User: A loop methionine, just ahead of the lysine in an Ala-Met-Lys-Met motif, marks this site on a biotin/lipoyl-binding protein from Eubacteriales.

The target: MKKYKVNVNGTDYEITVELLGEVPSQNISSTSSASSTSPSNVSPTPSTNSSVTKITSPMPGTLLAINVSLGATVKKGDTLMILEAMKMENEILAPKDGKICALHFTKGATVESGTLLCEIQ

The starting minibinder, 81 residues long: SIREKIEFFREFRDMLKRAIGEALVIDERELDRRHRYVEDFLREVEENGLGGSEDVEKAIELAQMARHYYETYLEARRRAS

Predicted structure:
């Protein structure tokens, strides 16, 4: 068992290299190990009927800015993030007051139409 | 004309953004009318493909954002009742 520390783009990552004799994500590769392992393979629908609000992307694009962080409190109408599509910057607004309970992407990430970006509770 | 569509979609987008940010209520009849116009345009684009002009592309982006803000507005209204 060996641990490696790597710095990627100014961010330190700790990687544990262990005996992964088989691909440990066989469940993932059983569908397709291609580059299309997108967030769409996630079914984030827990059976709880909570007031969690899911924020999805309206179109394919790139996240130029993330104006909120996990656990941040937002108000209805606050800009959550900036999505760049084609030739326009598009603001993603909060539909309600709440706290960011999930944040699935970071600045510079590329997303598709309908991609789950974050969740507000 | 395409320029009229651009102005229509820009106005609708701005109306929705303001309503979301200021917690305003949009008349349901007006809301439905504008939303159907957006959806009809986007459907026509999908059926006929892109026109290829910059004005058509701008209209498409504005319509997509108006649709997005429309959905955001509806979510905000469900929470405000």
């Amino acid at each position: 068992m060996k641990k490696y520390k790597v710095n990627v783009n100014g961010t330190d990552y700790e990687i544990t290299v262990e005996l992964l004799g088989e691909v440990p994500s066989q469940n993932i590769s059983s569908t397709s190990s291609a580059s299309s392992t997108s967030p769409s393979n996630v079914s984030p629908t827990p059976s709880t009927n909570s007031s969690v609000t899911k924020i999805t992307s309206p179109m394919p694009g790139t996240l130029l800015a993330i104006n909120v962080s996990l656990g941040a409190t937002v108000k209805k109408g606050d800009t959550l993030m900036i999505l760049e599509a084609m030739k326009m910057e598009n603001e993603i607004l909060a539909p309600k007051d709440g706290k960011i309970c999930a944040l699935h992407f970071t600045k510079g990430a590329t997303v598709e139409s309908g991609t789950l970006l974050c969740e507000i509770q | 004309s395409i320029r009229e569509k651009i102005e229509f979609f820009r106005e609708f987008r701005d109306m929705l953004k303001r309503a979301i940010g200021e917690a305003l209520v949009i008349d349901e009849r007006e809301l439905d009318r504008r939303h159907r116009y957006v959806e009809d345009f986007l459907r026509e684009v999908e059926e006929n493909g892109l026109g290829g002009s910059e004005d058509v592309e701008k209209a498409i982006e504005l319509a997509q954002m108006a649709r997005h803000y429309y959905e955001t507005y509806l979510e905000a209204r469900r929470r405000a009742s």

How are its mutants judged?

Reply: Each is compared with the template, meaning the best design so far. All structures and effects are computed, not measured.

User: What do Q64Y and H68T do in the binder's helix 3?

Reply: The pair is predicted to weaken binding. Gln64 originally rests against target Met59, and His68 against target Pro58. The mutant cannot be placed reliably, so its contacts are unknown.

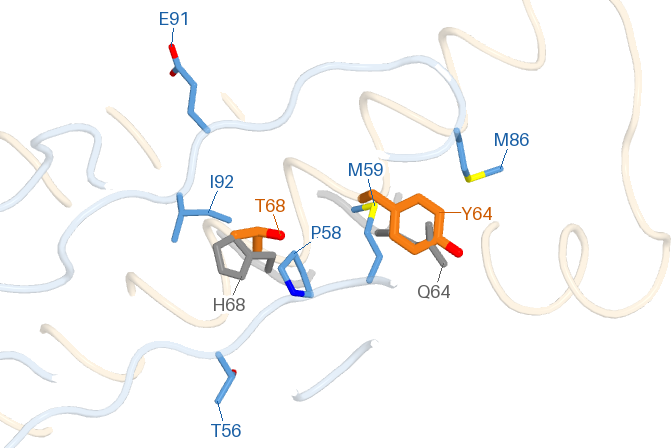
Q64Y and H68T near target Pro58 and Met59, with old side chains gray, new ones orange and target residues blue. Each close-up shows one of several predicted models, with close polar atoms joined by dashes; a bond that most other predictions lack is treated as absent in the text.

User: And M65L with H68V?

Reply: The calculation disfavors them. Met65 lies against target Met59 and Asn90, where branched leucine may fit poorly, but the pose is uncertain and His68 changes too.

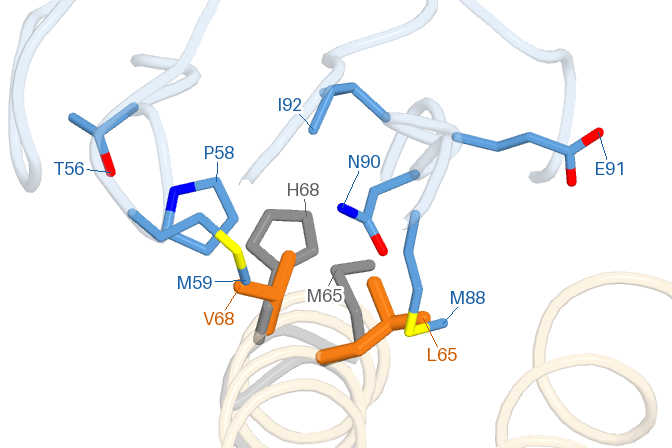
M65L and H68V overlaid on the template pose, near target Pro58, Met59 and Asn90.

User: Q64M with M65K?

Reply: Predicted binding is weaker, with no dependable pose. Both original residues touch target Met59, a greasy neighbor that may not suit lysine's charge.

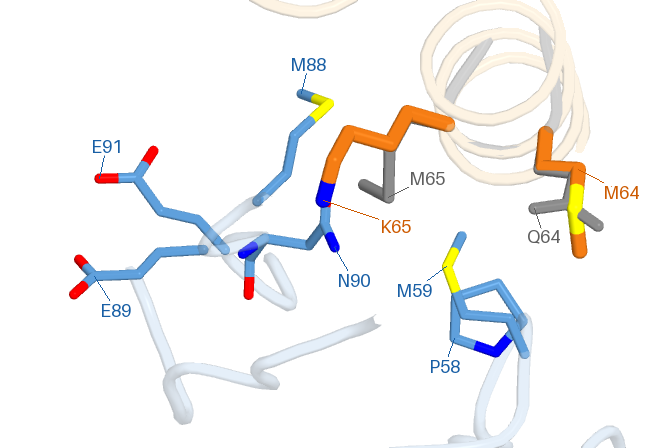
Q64M and M65K overlaid on the template pose, near target Met59 and Asn90.

User: What about E61N with H68T?

Reply: This mutant underperforms in silico. It alters both Glu61, which meets target Met86 and Met88, and the ring beside target Pro58. Its own geometry is unresolved.

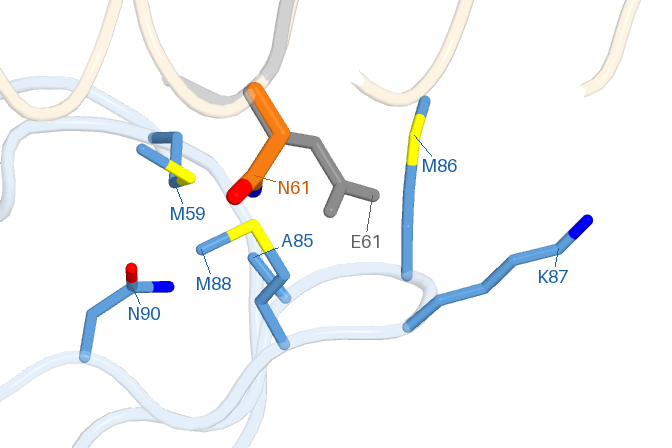
E61N overlaid on the template pose, near target Met86 and Met88.

User: And H68V alone?

Reply: It is predicted to impair binding. No clear pose emerges, but valine may be too short to replace a flat ring against target Pro58.

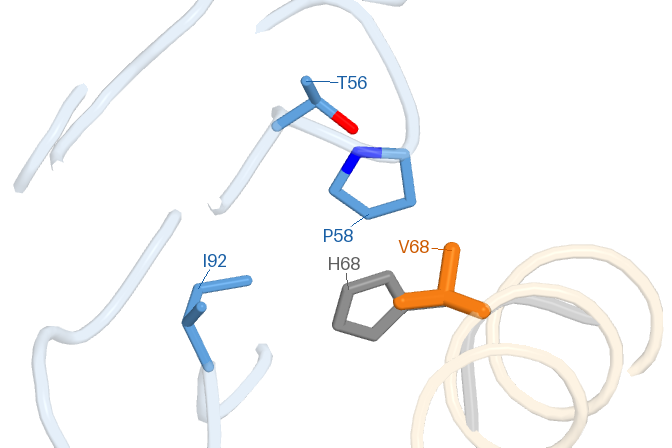
H68V overlaid on the template pose, near target Pro58 and Ile92.

User: M65H with E75R?

Reply: The combination is disfavored by the calculation. It puts a polar ring where methionine meets target Met59 and reverses a charge beside target Pro95. Either could be responsible, and the new contacts are uncertain.

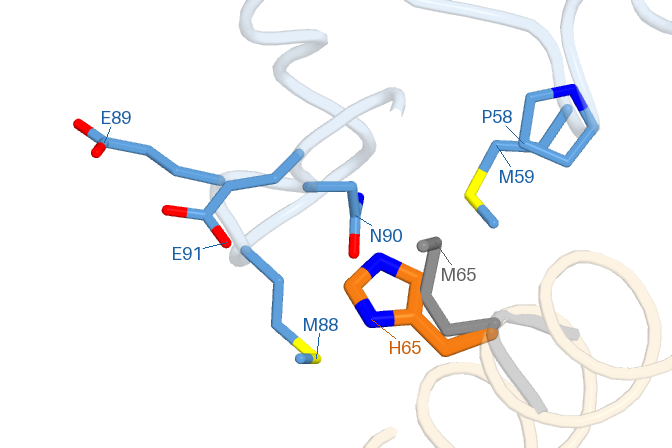
M65H overlaid on the template pose, near target Met59 and Asn90.

User: A76L, late in helix 3?

Reply: Predicted binding is weaker. Ala76 sits against target Lys76, perhaps leaving little room for leucine, though there is no reliable pose to confirm crowding.

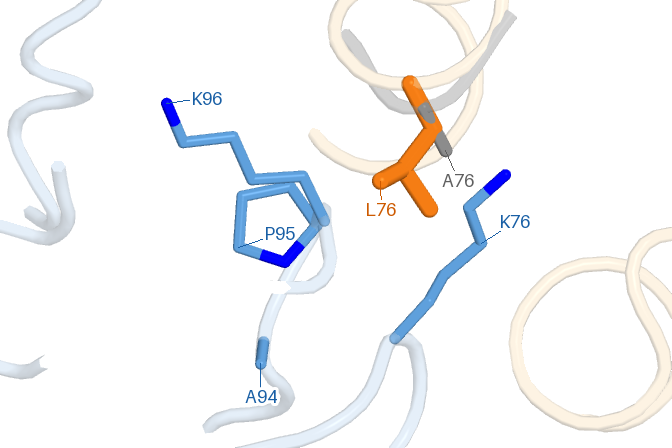
A76L overlaid on the template pose, near target Lys76 and Pro95.

User: E61D with H68F?

Reply: Predicted binding is essentially unchanged, so the template stays. Asp61 touches target Met59 as well as Met86 and Met88, while Phe68 keeps target Pro58 and adds Ile92. Another ring apparently can stand in for histidine.

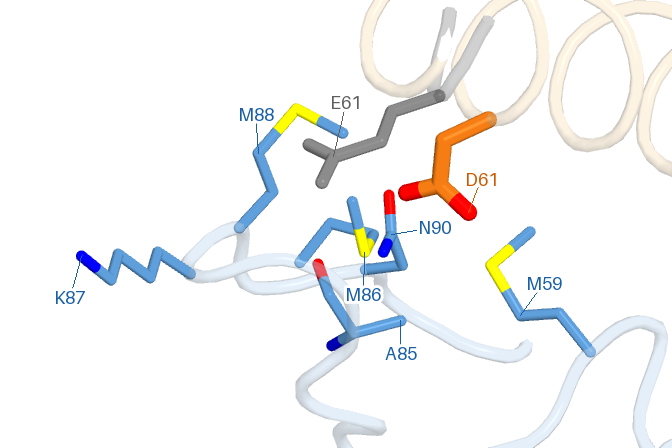
E61D among target Met59, Met86 and Met88.

User: E57G with E75D, both in helix 3?

Reply: Together they underperform in silico, leaving the placement unclear. Glu57 has no steady partner, but glycine may loosen the helix. Aspartate also shortens the side chain that reaches target Pro95.

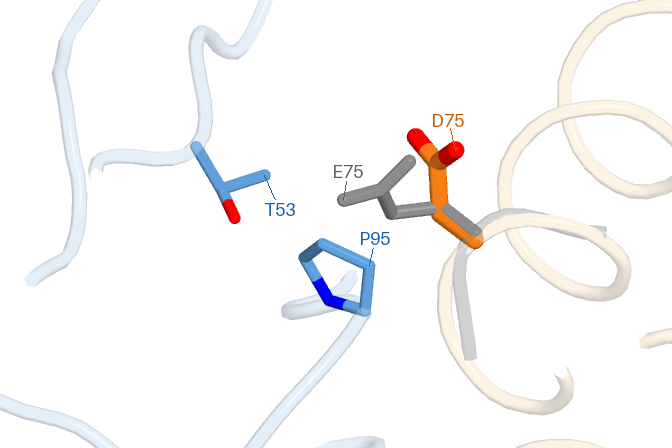
E75D overlaid on the template pose, near target Thr53 and Pro95.

User: What does R13L do in helix 1?

Reply: It is predicted to weaken binding. Arg13 only grazes target Met88 and the mutant has no trustworthy pose, so contacts do not explain this.

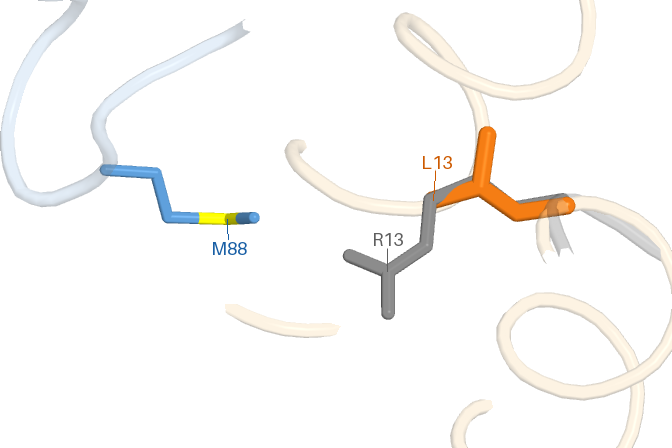
R13L overlaid on the template pose, near target Met88.

User: E54D with L62V, back in helix 3?

Reply: The calculation disfavors this pair. Glu54 hardly reaches target Lys87, whereas Leu62 leans on target Met88. Smaller valine may lose that packing, although the arrangement is uncertain.

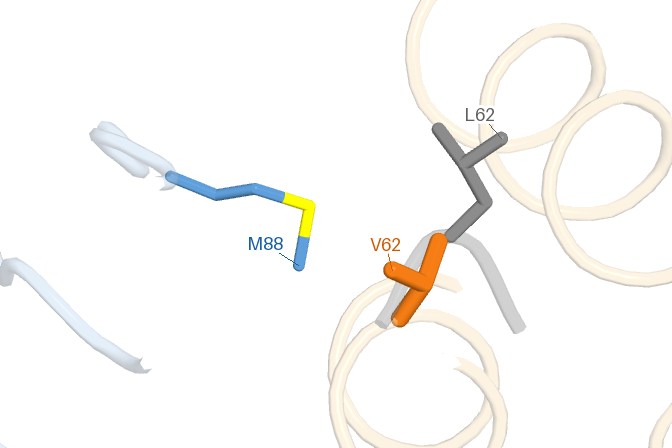
L62V beside target Met88.

User: E57D with T72I?

Reply: These substitutions are predicted to impair binding. Glu57 lacks a steady contact, while Thr72 meets target Pro95, where isoleucine may be too bulky. Without a credible pose, that remains a guess.

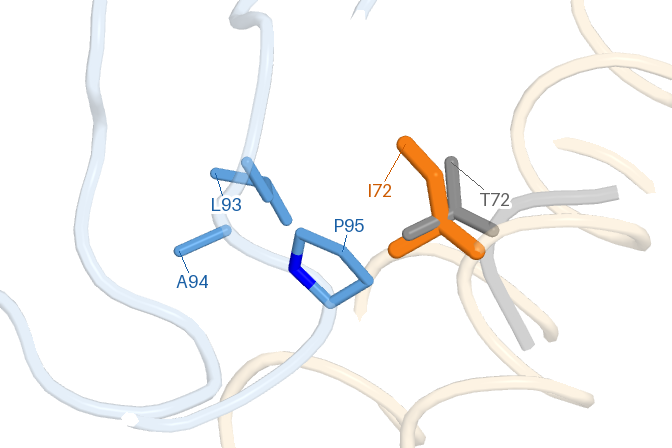
T72I near target Leu93, Ala94 and Pro95.

User: And Q64Y alone?

Reply: Predicted binding is far stronger, and this mutant becomes the template. Like glutamine, Tyr64 lies against target Met59, but its aromatic face probably suits methionine better. Elsewhere, binder Lys17, Glu57 and Ile60 gain contacts with target Leu93, Lys87 and Met86, respectively. This points to H68T as the liability in the earlier pairing with Q64Y.

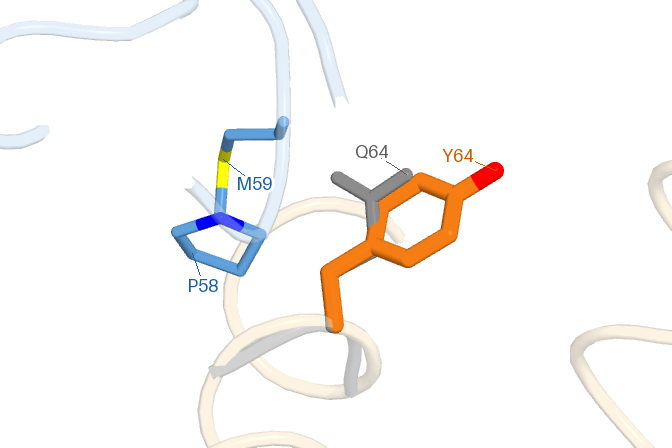
Q64Y near target Pro58 and Met59, with the old binder overlaid on the new pose.

User: L62R with E75D on that template?

Reply: The mutant underperforms in silico. Arg62 only brushes target Met88, where leucine packs, while Asp75 retains target Pro95. Binder Glu57 loses its packing and salt bridge with target Lys87, and binder Ile60 leaves target Met86. Lost hydrophobic packing is a plausible cause.

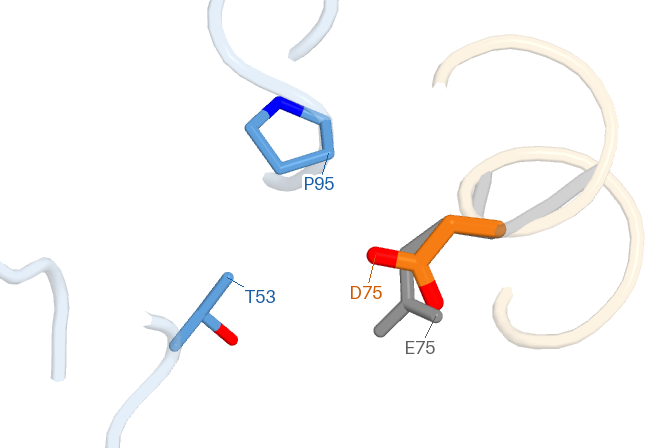
E75D near target Thr53 and Pro95, with the old binder overlaid on the new pose.

User: G21R in helix 1, with E61N?

Reply: The pair is predicted to strengthen binding, and both join the template. Gly21 scarcely reaches target Gly77, whereas Arg21 rests on it, hydrogen-bonds to its backbone and to target Thr79, and forms a salt bridge with target Glu91.

Asn61 trades glutamate's hydrogen bonds to the target's Met86, Lys87 and Met88 backbone for one to the Ala85 backbone. It still hydrogen-bonds to target Asn90 and touches Met86 and Met88. Binder Tyr64 gains target Met86, while binder Glu57 loses its hold on target Lys87. Arginine's new bonds may drive the gain, but neither substitution is isolated.

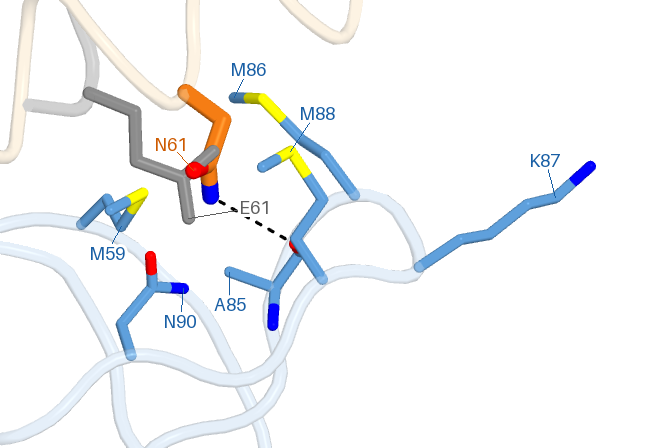
E61N near target Ala85, Met86, Met88 and Asn90.

User: E57M with R79A, both in helix 3?

Reply: This mutant outperforms the template in silico and replaces it. Met57 settles against target Met86, which glutamate only skims. Ala79 largely withdraws from target Lys96, where arginine brings two positive charges close, and binder Glu75 gains packing against target Thr53. Added hydrophobic contact and reduced repulsion may both contribute.

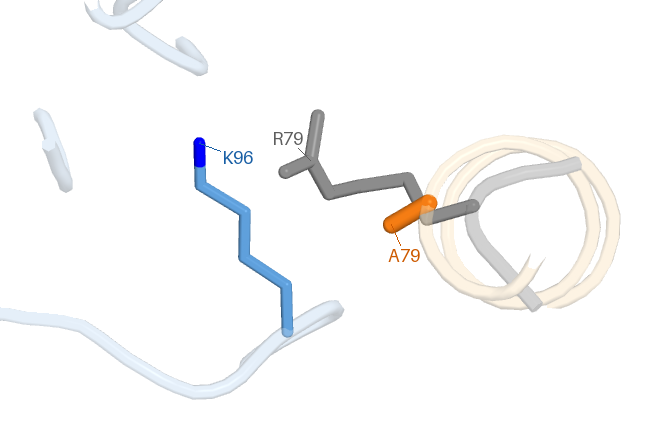
R79A beside target Lys96.

User: Which design is best overall?

Reply: The one carrying G21R, E57M, E61N, Q64Y and R79A. Its predicted binding is far stronger than the start's, and its interface is modelled with confidence.

Its sequence: SIREKIEFFREFRDMLKRAIREALVIDERELDRRHRYVEDFLREVEENGLGGSEDVMKAINLAYMARHYYETYLEARRAAS

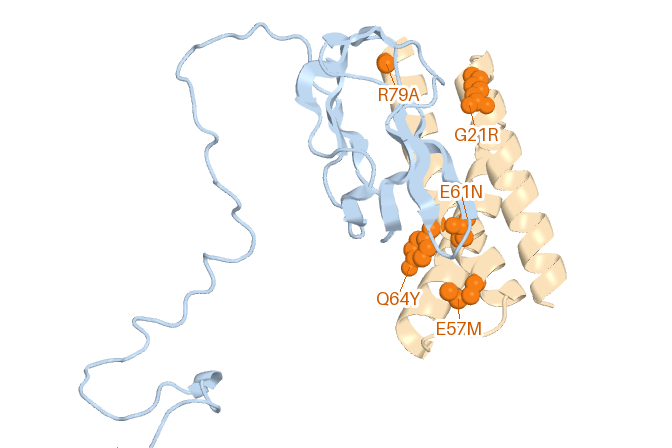
The whole final complex, with the target pale blue, the binder pale orange and side chains differing from the start as orange spheres.

User: What does this target want from a binder?

Reply: The predictions favor covering target Met59, Met86 and Met88 with hydrophobic side chains from helix 3. Binder Tyr64 has the clearest support, accompanied by Met57, Ile60, Leu62 and Met65, with Asn61 supplying hydrogen bonds among them.

Farther along the binder, they favor a ring at position 68 against target Pro58, and small Ala76 against target Lys76. Binder Tyr69, never varied, hydrogen-bonds to the target's Glu91 backbone, while binder Thr72 and Glu75 meet target Pro95. From helix 1, positive Lys17 and Arg21 pair with target Glu91.

The calculation disfavors valine or threonine at binder position 68, and leucine at 13 or 76. Less certainly, because the evidence comes from paired substitutions, it argues against replacing Leu62, Met65, Thr72 or Glu75, or keeping a positive charge beside target Lys96.